Antibody Fv design against a Heterotrichida EF-hand protein

The binder covers a largely helical surface of an EF-hand domain-containing protein from Heterotrichida, where leucines, isoleucines, valines and a methionine are bordered by polar and charged residues. All structures and changes in binding described here come from computation, not measurement.

Target sequence: MEENPQSSALDASPLSPNPEAKPLNAEEIAAFNDILVTYLTRHDTSRLEELFRLFDRNGNGTLSPLEIKTVMEQISGHGFSDDKLQNLLSIVDKNHDGQVDIREFISVMKRLTD

Starting Fv: VH: QVQLQESGPGLVKPSETLSLTCTVSGGSISGILNLWGWIRQPPGKGLEWIGSIFSSGITIYNPSLKSRVTISVDTSKNQFSLKMNSMTAADTAVYYCARARLHFDFDPKPSISLLFDYWGQGTLVTVSS VL: QSALTQPPSVSGAPGQRVAISCTGSSAKIFRNTKIHWYQQLPRTAPKLLIYGSNKRPSGVPDRFSGSQSGTSASLVITGLQPEDEADYFCQSFVKSLPIFVFGTGTKVTVL

This is the structural model for those sequences.
């Protein structure tokens, strides 16, 4: 069974939160749900940048693997394996810098609703 | 664990309105990425999706039924409901409520799908004079 | 009227292999999505059996497997058991509409 990176990061930290592992709060969860539901049911692409910012837990303008994993696990309610995450990054991270920029994110989201 | 239970009348007269309620327990109807659905099955026949509702109130309906179906949610009671107007004998079926959830998959390519992971036990609705 | 067609019935003796096809009327049914499968035992509600084309929820035996390619998906039962006698339905979510579509259903008979 694959290790949970969040568990490992917490073991190393003396109570300081990891910004990339910062969970969504109640307002962010409601916004995520509203944006995604509207996007899936009405094909509304106008709020995809807002959705990107919900994934961008440390606010640095790119999405790290840990930020993606943190949000996906919280939203889906179940574990998200490192193998699945690396497969996603190999498809989305076209410049291979280990980060996902907003253009890459929007491109993937638009393809998922085709 | 989430449980769903249908309630409502088992007998409806032709031309009248069916009204069913689904009570959700063991979880909140306001859950992230959850869709609450109604599916029916005429005796000896297959499954037909009727429609679904998000906790936000956004609905999607089977186009063949849309003109006579209304689905609503009451988050304070942890319930969602089905109304279907102008019932006929062809509407006799077992009616199920169910929870749909998102499934993200990345193998081999990214995909988004919806599936029904929890179902109620079903309630038979007979349309008869 | 269903966009997902299944054979009406398949049968096998205990221990044998049976396969159930699920065929879409167009490529759009399967585009950027995964097919899910439900088992409906006699006089019971459907239960999720396979999701994401090939994944088993906890408690589903490994004799059930699924695959998906092009406009077709398949559910395979190896080592057929008497308790596998049930109706089986595939399901898609067609995002472009949007709608849920169930397959026409397949009755599996254990001889």
């Amino acid at each position: 069974m694959e290790e949970n990176p969040q568990s490992s990061a917490l073991d190393a930290s003396p109570l300081s939160p990891n910004p990339e592992a910062k969970p969504l709060n109640a307002e962010e969860i409601a916004a995520f749900n509203d944006i995604l539901v509207t996007y899936l049911t009405r094909h509304d692409t106008s709020r995809l940048e807002e959705l990107f910012r919900l994934f961008d837990r440390n606010g640095n303008g790119t999405l790290s693997p840990l930020e993606i994993k943190t949000v996906m696990e919280q939203i889906s309610g179940h574990g998200f394996s490192d193998d699945k995450l690396q497969n996603l990054l190999s498809i989305v991270d076209k410049n291979h810098d280990g980060q996902v920029d907003i253009r890459e994110f929007i491109s993937v989201m638009k393809r998922l609703t085709d | 664990q989430v449980q769903l239970q249908e309630s409502g009348p088992g007998l409806v007269k032709p031309s009248e309105t069916l009204s069913l309620t689904c009570t959700v327990s063991g979880g909140s109807i306001s859950g992230i990425l959850n869709l609450w659905g109604w599916i029916r099955q005429p005796p000896g026949k297959g499954l037909e999706w009727i429609g679904s509702i998000f906790s936000s109130g956004i609905t999607i309906y089977n186009p063949s039924l849309k003109s006579r179906v209304t689905i609503s949610v009451d988050t304070s009671k942890n319930q969602f409901s089905l109304k279907m107007n102008s019932m006929t004998a062809a509407d006799t079926a077992v009616y199920y409520c169910a929870r749909a959830r998102l499934h993200f998959d990345f193998d081999p390519k990214p995909s988004i799908s919806l599936l029904f992971d929890y179902w109620g036990q079903g309630t038979l609705v007979t349309v008869s004079s | 009227q269903s966009a997902l067609t299944q054979p009406p019935s398949v049968s096998g003796a205990p221990g044998q292999r049976v396969a159930i096809s699920c065929t879409g009327s167009s490529a759009k049914i399967f585009r950027n999505t995964k097919i899910h499968w439900y088992q409906q035992l006699p006089r019971t509600a459907p239960k999720l059996l396979i999701y994401g084309s090939n994944k088993r929820p906890s408690g589903v035996p490994d004799r059930f497997s699924g695959s998906q390619s092009g406009t077709s998906a398949s559910l395979v039962i190896t080592g057929l058991q008497p308790e596998d006698e049930a109706d089986y339905f595939c399901q898609s979510f067609v995002k472009s509409l949007p709608i849920f579509v169930f397959g026409t259903g397949t009755k599996v008979t254990v001889l």

Numbering runs sequentially along each chain rather than following an antibody scheme. Binder residues are marked VH or VL, and unmarked residues belong to the target. Each mutant is compared with the parent, the best design up to that point.

At the start, CDR-H1 lies against Leu36 and Ile75, and CDR-H2 against Val37 and Thr41. CDR-H3 spreads hydrophobic side chains over Leu40, Met72, Leu88, Ile91 and Leu112, while VL meets His43 and the C-terminal residues Arg111 to Asp114.

When it comes to VL P98N, predicted binding stays about where it was. The CDR-L3 proline rests on Thr41, and asparagine keeps that contact while adding a hydrogen bond to the Thr41 backbone. Elsewhere, VH Phe106 loses Met72. The new bond brings no net gain, and the parent stays.

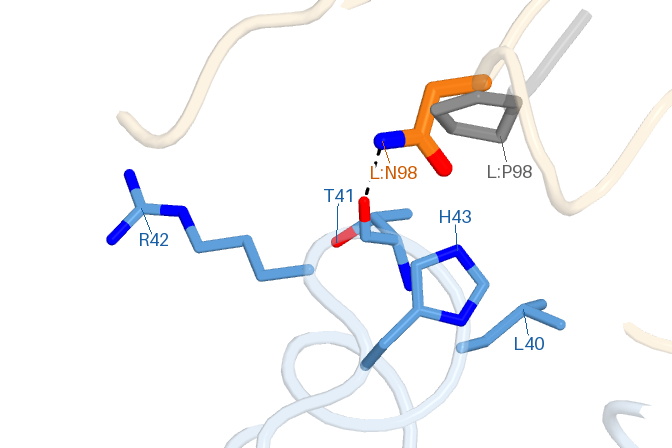
VL P98N beside Leu40, Thr41, Arg42 and His43, with the old side chain in gray, the new one in orange and target residues in blue. These views use one predicted model apiece and draw its polar contacts as dashes; the description keeps to bonds found in a majority of the models.

The VH F104Y plus VL R31I mutant, modelled with the target, is seemingly no different as a binder. In CDR-H3, tyrosine sits on Met72 as phenylalanine does, and in CDR-L1, isoleucine takes over the arginine's contact with Asp114. VH Leu102 loses Leu36 and VH Phe106 loses Met72, but VL Lys55 is no longer close to the like-charged Lys84. These effects may cancel, and neither change is kept.

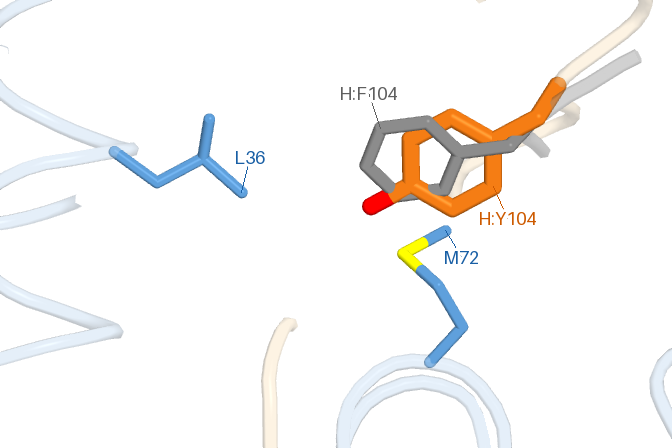
VH F104Y with Leu36 and Met72.

It would seem that VL K95P leaves predicted affinity far higher. The CDR-L3 lysine touches Leu112 and Thr113 and hydrogen-bonds to the Leu112 backbone. Proline gives up Leu112 but keeps Thr113 and the bond from its own backbone to His43. VH Ile32 gains Asn33, while VH Pro110 loses Leu112 and VL Arg31 loses Asp114. The contacts hardly explain so large a gain, though the ring may hold the loop in a shape that suits the target. This mutant becomes the parent.

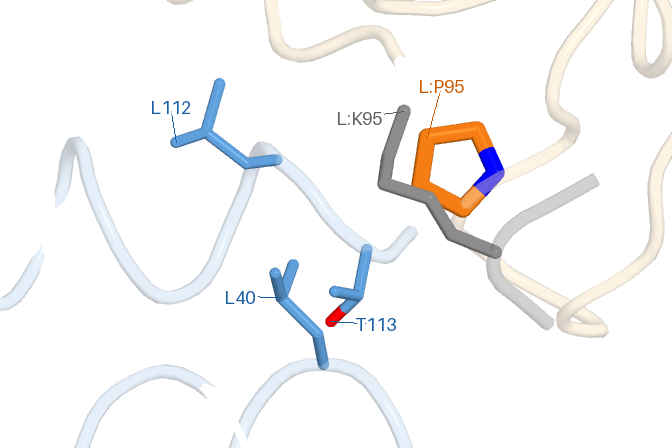
VL K95P with Leu40, Leu112 and Thr113.

For VL P98N on this new parent, the prediction is a neutral change. VL Pro98 now only grazes Leu40, Thr41 and His43, whereas asparagine lies against Thr41 and again bonds to its backbone. The closer contact offers no clear advantage, so proline stays.

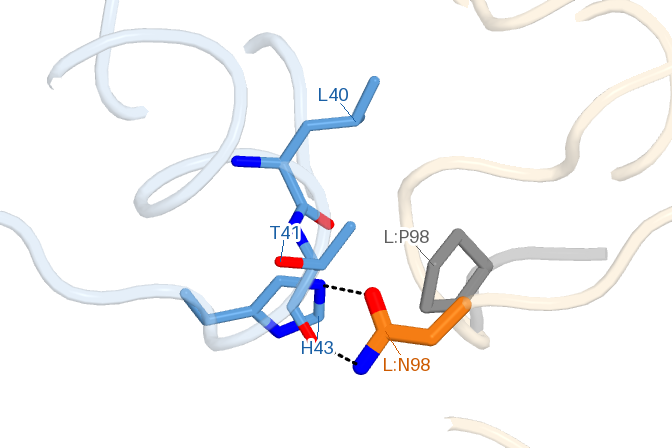
VL P98N in the VL Pro95 background, with Leu40, Thr41 and His43.

With VL N32D, computed binding gets far worse. The CDR-L1 asparagine hydrogen-bonds to the Arg111 backbone and leans on Leu112. Aspartate holds no lasting contact, and VH Ile32 also loses Asn33. The likely cause is that a carboxylate cannot donate a hydrogen bond to a backbone carbonyl, and nearby Asp114 may repel it too. The change is dropped.

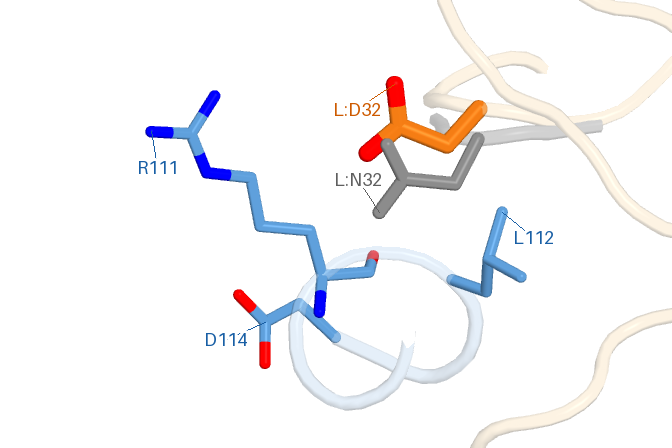
VL N32D with Arg111, Leu112 and Asp114.

The VH D107S plus VL S96G mutant is modelled as a weaker binder. VH Asp107 in CDR-H3 only brushes Asn87, and serine has no stable contact. VL Ser96 in CDR-L3 skims His43, Thr113 and Asp114, while glycine forms a backbone-to-backbone hydrogen bond with Leu40. The binder shifts on the target: VH Phe106 gains Ile91 and VL Arg31 regains Asp114, but VL Pro95 loses its bond to His43. Either change could be responsible, and both are discarded.

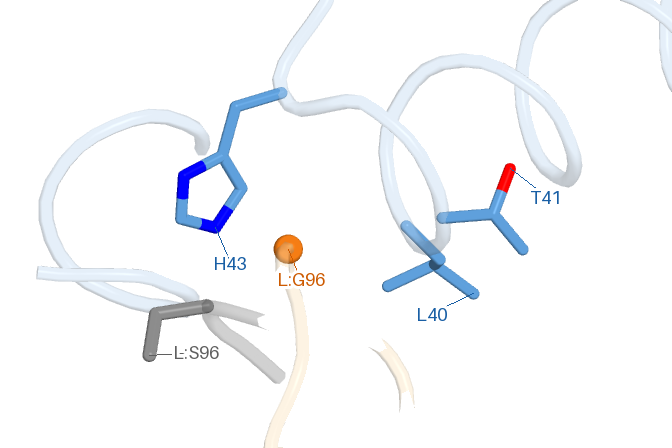
VL S96G with Leu40, Thr41 and His43, the old binder overlaid on the new pose.

It appears that VH I60L plus VL S96K leaves expected affinity about where it was. In CDR-H2, leucine covers Thr41 as isoleucine does. The lysine touches Asp114 and bonds to His43 through its backbone, firmer contacts than the serine makes, while VH Ile32 loses Asn33. No salt bridge forms with Asp114, and the parent stays.

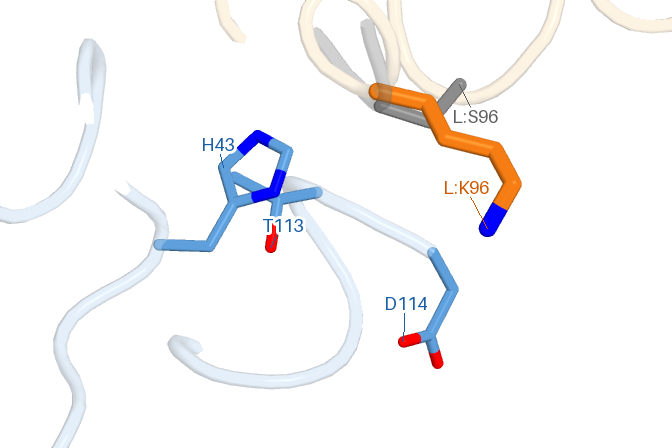
VL S96K with His43, Thr113 and Asp114.

For VL P95Y, the prediction is a setback. Tyrosine keeps the Thr113 contact and the backbone bond to His43, and also reaches Leu40. VL Arg31 regains Asp114 and VH Ile32 loses Asn33. Both lysine and tyrosine touch more of the target than proline yet fare worse, which suggests that loop shape or compactness matters more here than reach. Proline is retained.

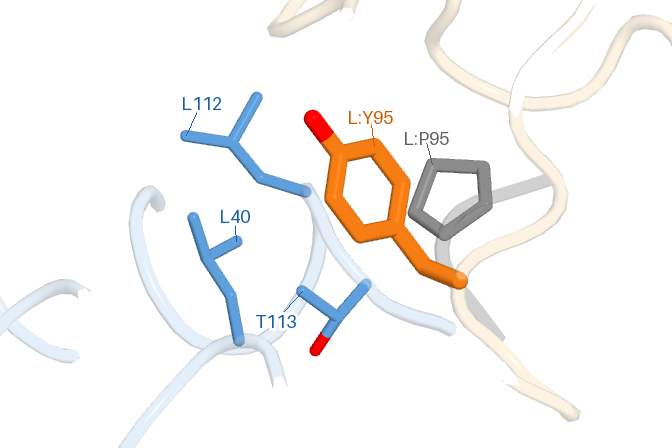
VL P95Y with Leu40, Leu112 and Thr113.

When it comes to VH H103D/S111T, predicted binding gets better. Both positions are in CDR-H3. Neither histidine nor aspartate at VH 103 makes a steady contact, and threonine at VH 111 grazes Leu112 just as serine does. The contacts do not account for the gain, nor can it be assigned to either change. The pair joins the parent.

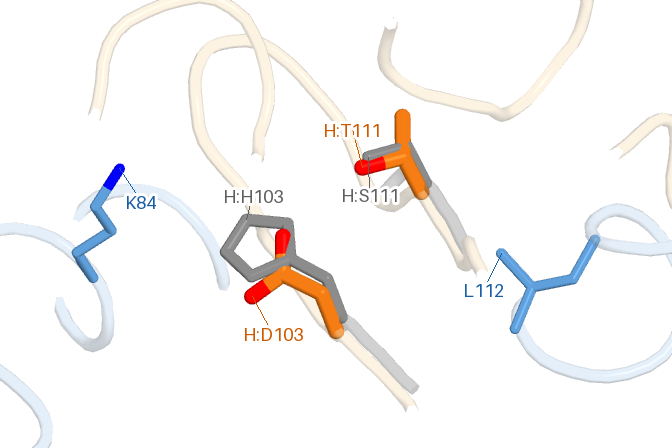
VH H103D/S111T with Lys84 and Leu112.

The VH D107G mutant, modelled in the complex, is seemingly a weaker binder. Aspartate lightly touches Asn87, and glycine lightly touches Asn87 and Ile91. VH Phe106 gains Val108, but VH Pro110 loses Ile91. Both mutants that remove this aspartate fare worse, so it may support the shape of CDR-H3 or complement nearby Lys84. Aspartate stays.

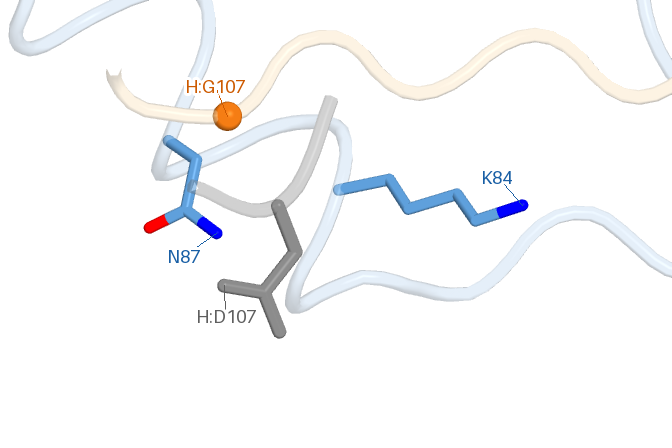
VH D107G with Lys84 and Asn87.

It would seem that VL N32R leaves computed affinity about level. Arginine preserves the bond to the Arg111 backbone and the Leu112 contact, and adds a salt bridge to Asp114. VL Arg31 also pairs with Asp114, and VH Leu102 gains Leu40. However, the new arginine lies against the like-charged Arg111, which may offset these gains. Asparagine and arginine can both donate a hydrogen bond, plausibly what aspartate lacks here. The parent is unchanged.

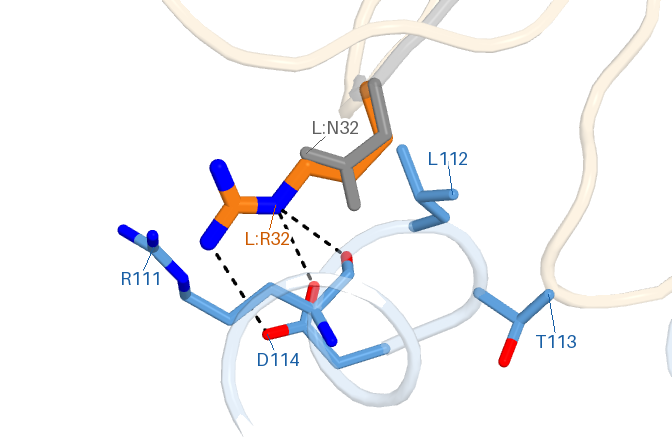
VL N32R with Arg111, Leu112, Thr113 and Asp114.

For VL P57A, the prediction is a neutral change. Neither proline nor alanine at this CDR-L2 position has a lasting contact with the target, so the swap probably lies too far out to matter. It is not kept.

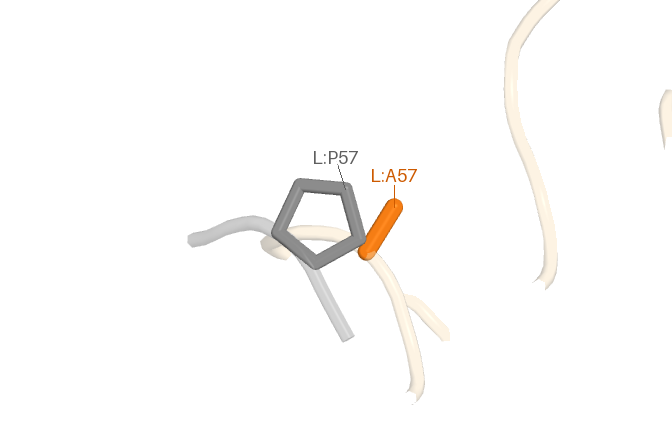
VL P57A, with no target residue near enough to draw.

With VH S55N/S56T, binding is expected to get better. Neither CDR-H2 serine engages the target steadily, whereas the asparagine brushes Asn33 and the threonine rests against it. CDR-H1 adjusts: VH Gly31 replaces VH Leu33 in making a backbone bond to Asn33, VH Leu33 trades Ile75 for Val37, and VH Ile32 loses Ile29. In CDR-H3, VH Pro110 gains Arg111. Slightly larger polar side chains may cover Asn33 better, though their separate effects are unknown. Both are carried forward.

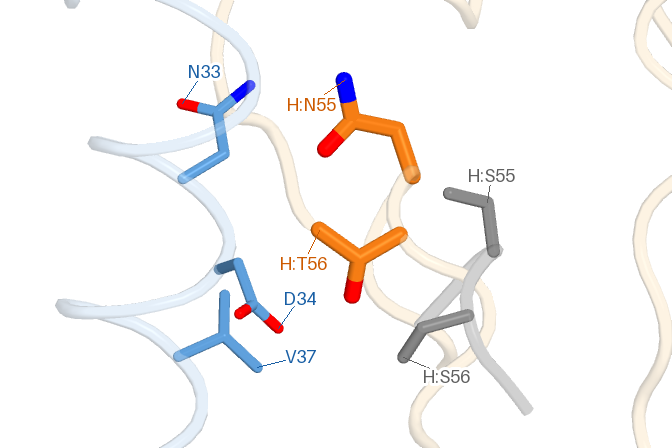
VH S55N/S56T with Asn33, Asp34 and Val37.

The VH I32Y mutant is modelled as a stronger binder. The CDR-H1 isoleucine touches only Ile75, while tyrosine extends across Ile75, Ser76 and Gly77. Its flat ring probably suits this helix end, where small residues leave the backbone accessible. VH Leu33 regains Ile75, VH Leu102 gains Leu40 and VH Phe104 gains Leu36, although VH Gly31 loses its bond to Asn33 and VH Phe106 loses Phe80. The change is kept.

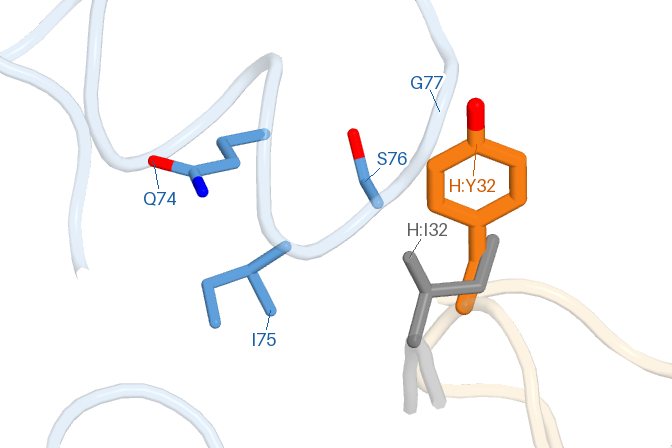
VH I32Y with Gln74, Ile75, Ser76 and Gly77.

The best design overall carries VH I32Y/S55N/S56T/H103D/S111T and VL K95P, and is predicted to bind far better than the starting Fv. In its confidently modelled interface, VH Asp103 forms a salt bridge with Lys84, a possible late clue to the gain from VH H103D/S111T.

Final Fv: VH: QVQLQESGPGLVKPSETLSLTCTVSGGSISGYLNLWGWIRQPPGKGLEWIGSIFNTGITIYNPSLKSRVTISVDTSKNQFSLKMNSMTAADTAVYYCARARLDFDFDPKPTISLLFDYWGQGTLVTVSS VL: QSALTQPPSVSGAPGQRVAISCTGSSAKIFRNTKIHWYQQLPRTAPKLLIYGSNKRPSGVPDRFSGSQSGTSASLVITGLQPEDEADYFCQSFVPSLPIFVFGTGTKVTVL

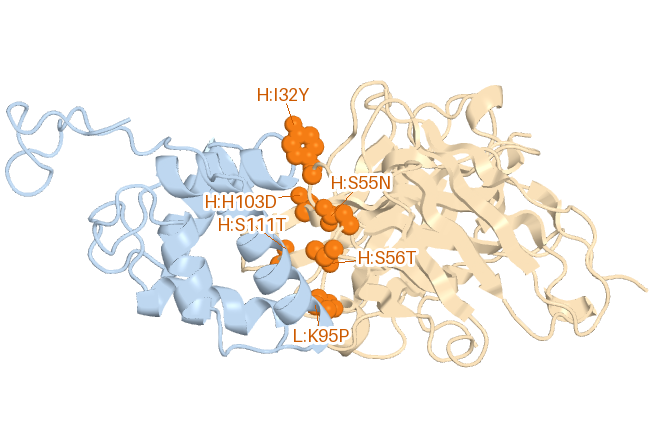
The final complex, with the target in pale blue, the binder in pale orange and side chains that differ from the start as orange spheres.

Against this target, the predictions favor a hydrophobic core supplied by VH. Leu102, Phe104, Phe106, Pro110 and Ile112 of VH cover Leu36, Leu40, Met72, Leu88, Ile91 and Leu112, while Leu33, Phe54, Ile58 and Ile60 of VH cover Val37 and Thr41. Most of these positions are never varied, so their role is inferred from contacts.

Around that core, the predictions favor proline at VL 95, a hydrogen-bond donor at VL 32 for the Arg111 backbone, and tyrosine at VH 32 over Ile75 to Gly77. They also favor two pairs tested only as pairs: VH Asn55 with VH Thr56 near Asn33, and VH Asp103 with VH Thr111. They disfavor aspartate at VL 32, lysine or tyrosine at VL 95, and removal of VH Asp107. Extra polar contacts to Thr41 or Asp114 bring no clear predicted benefit.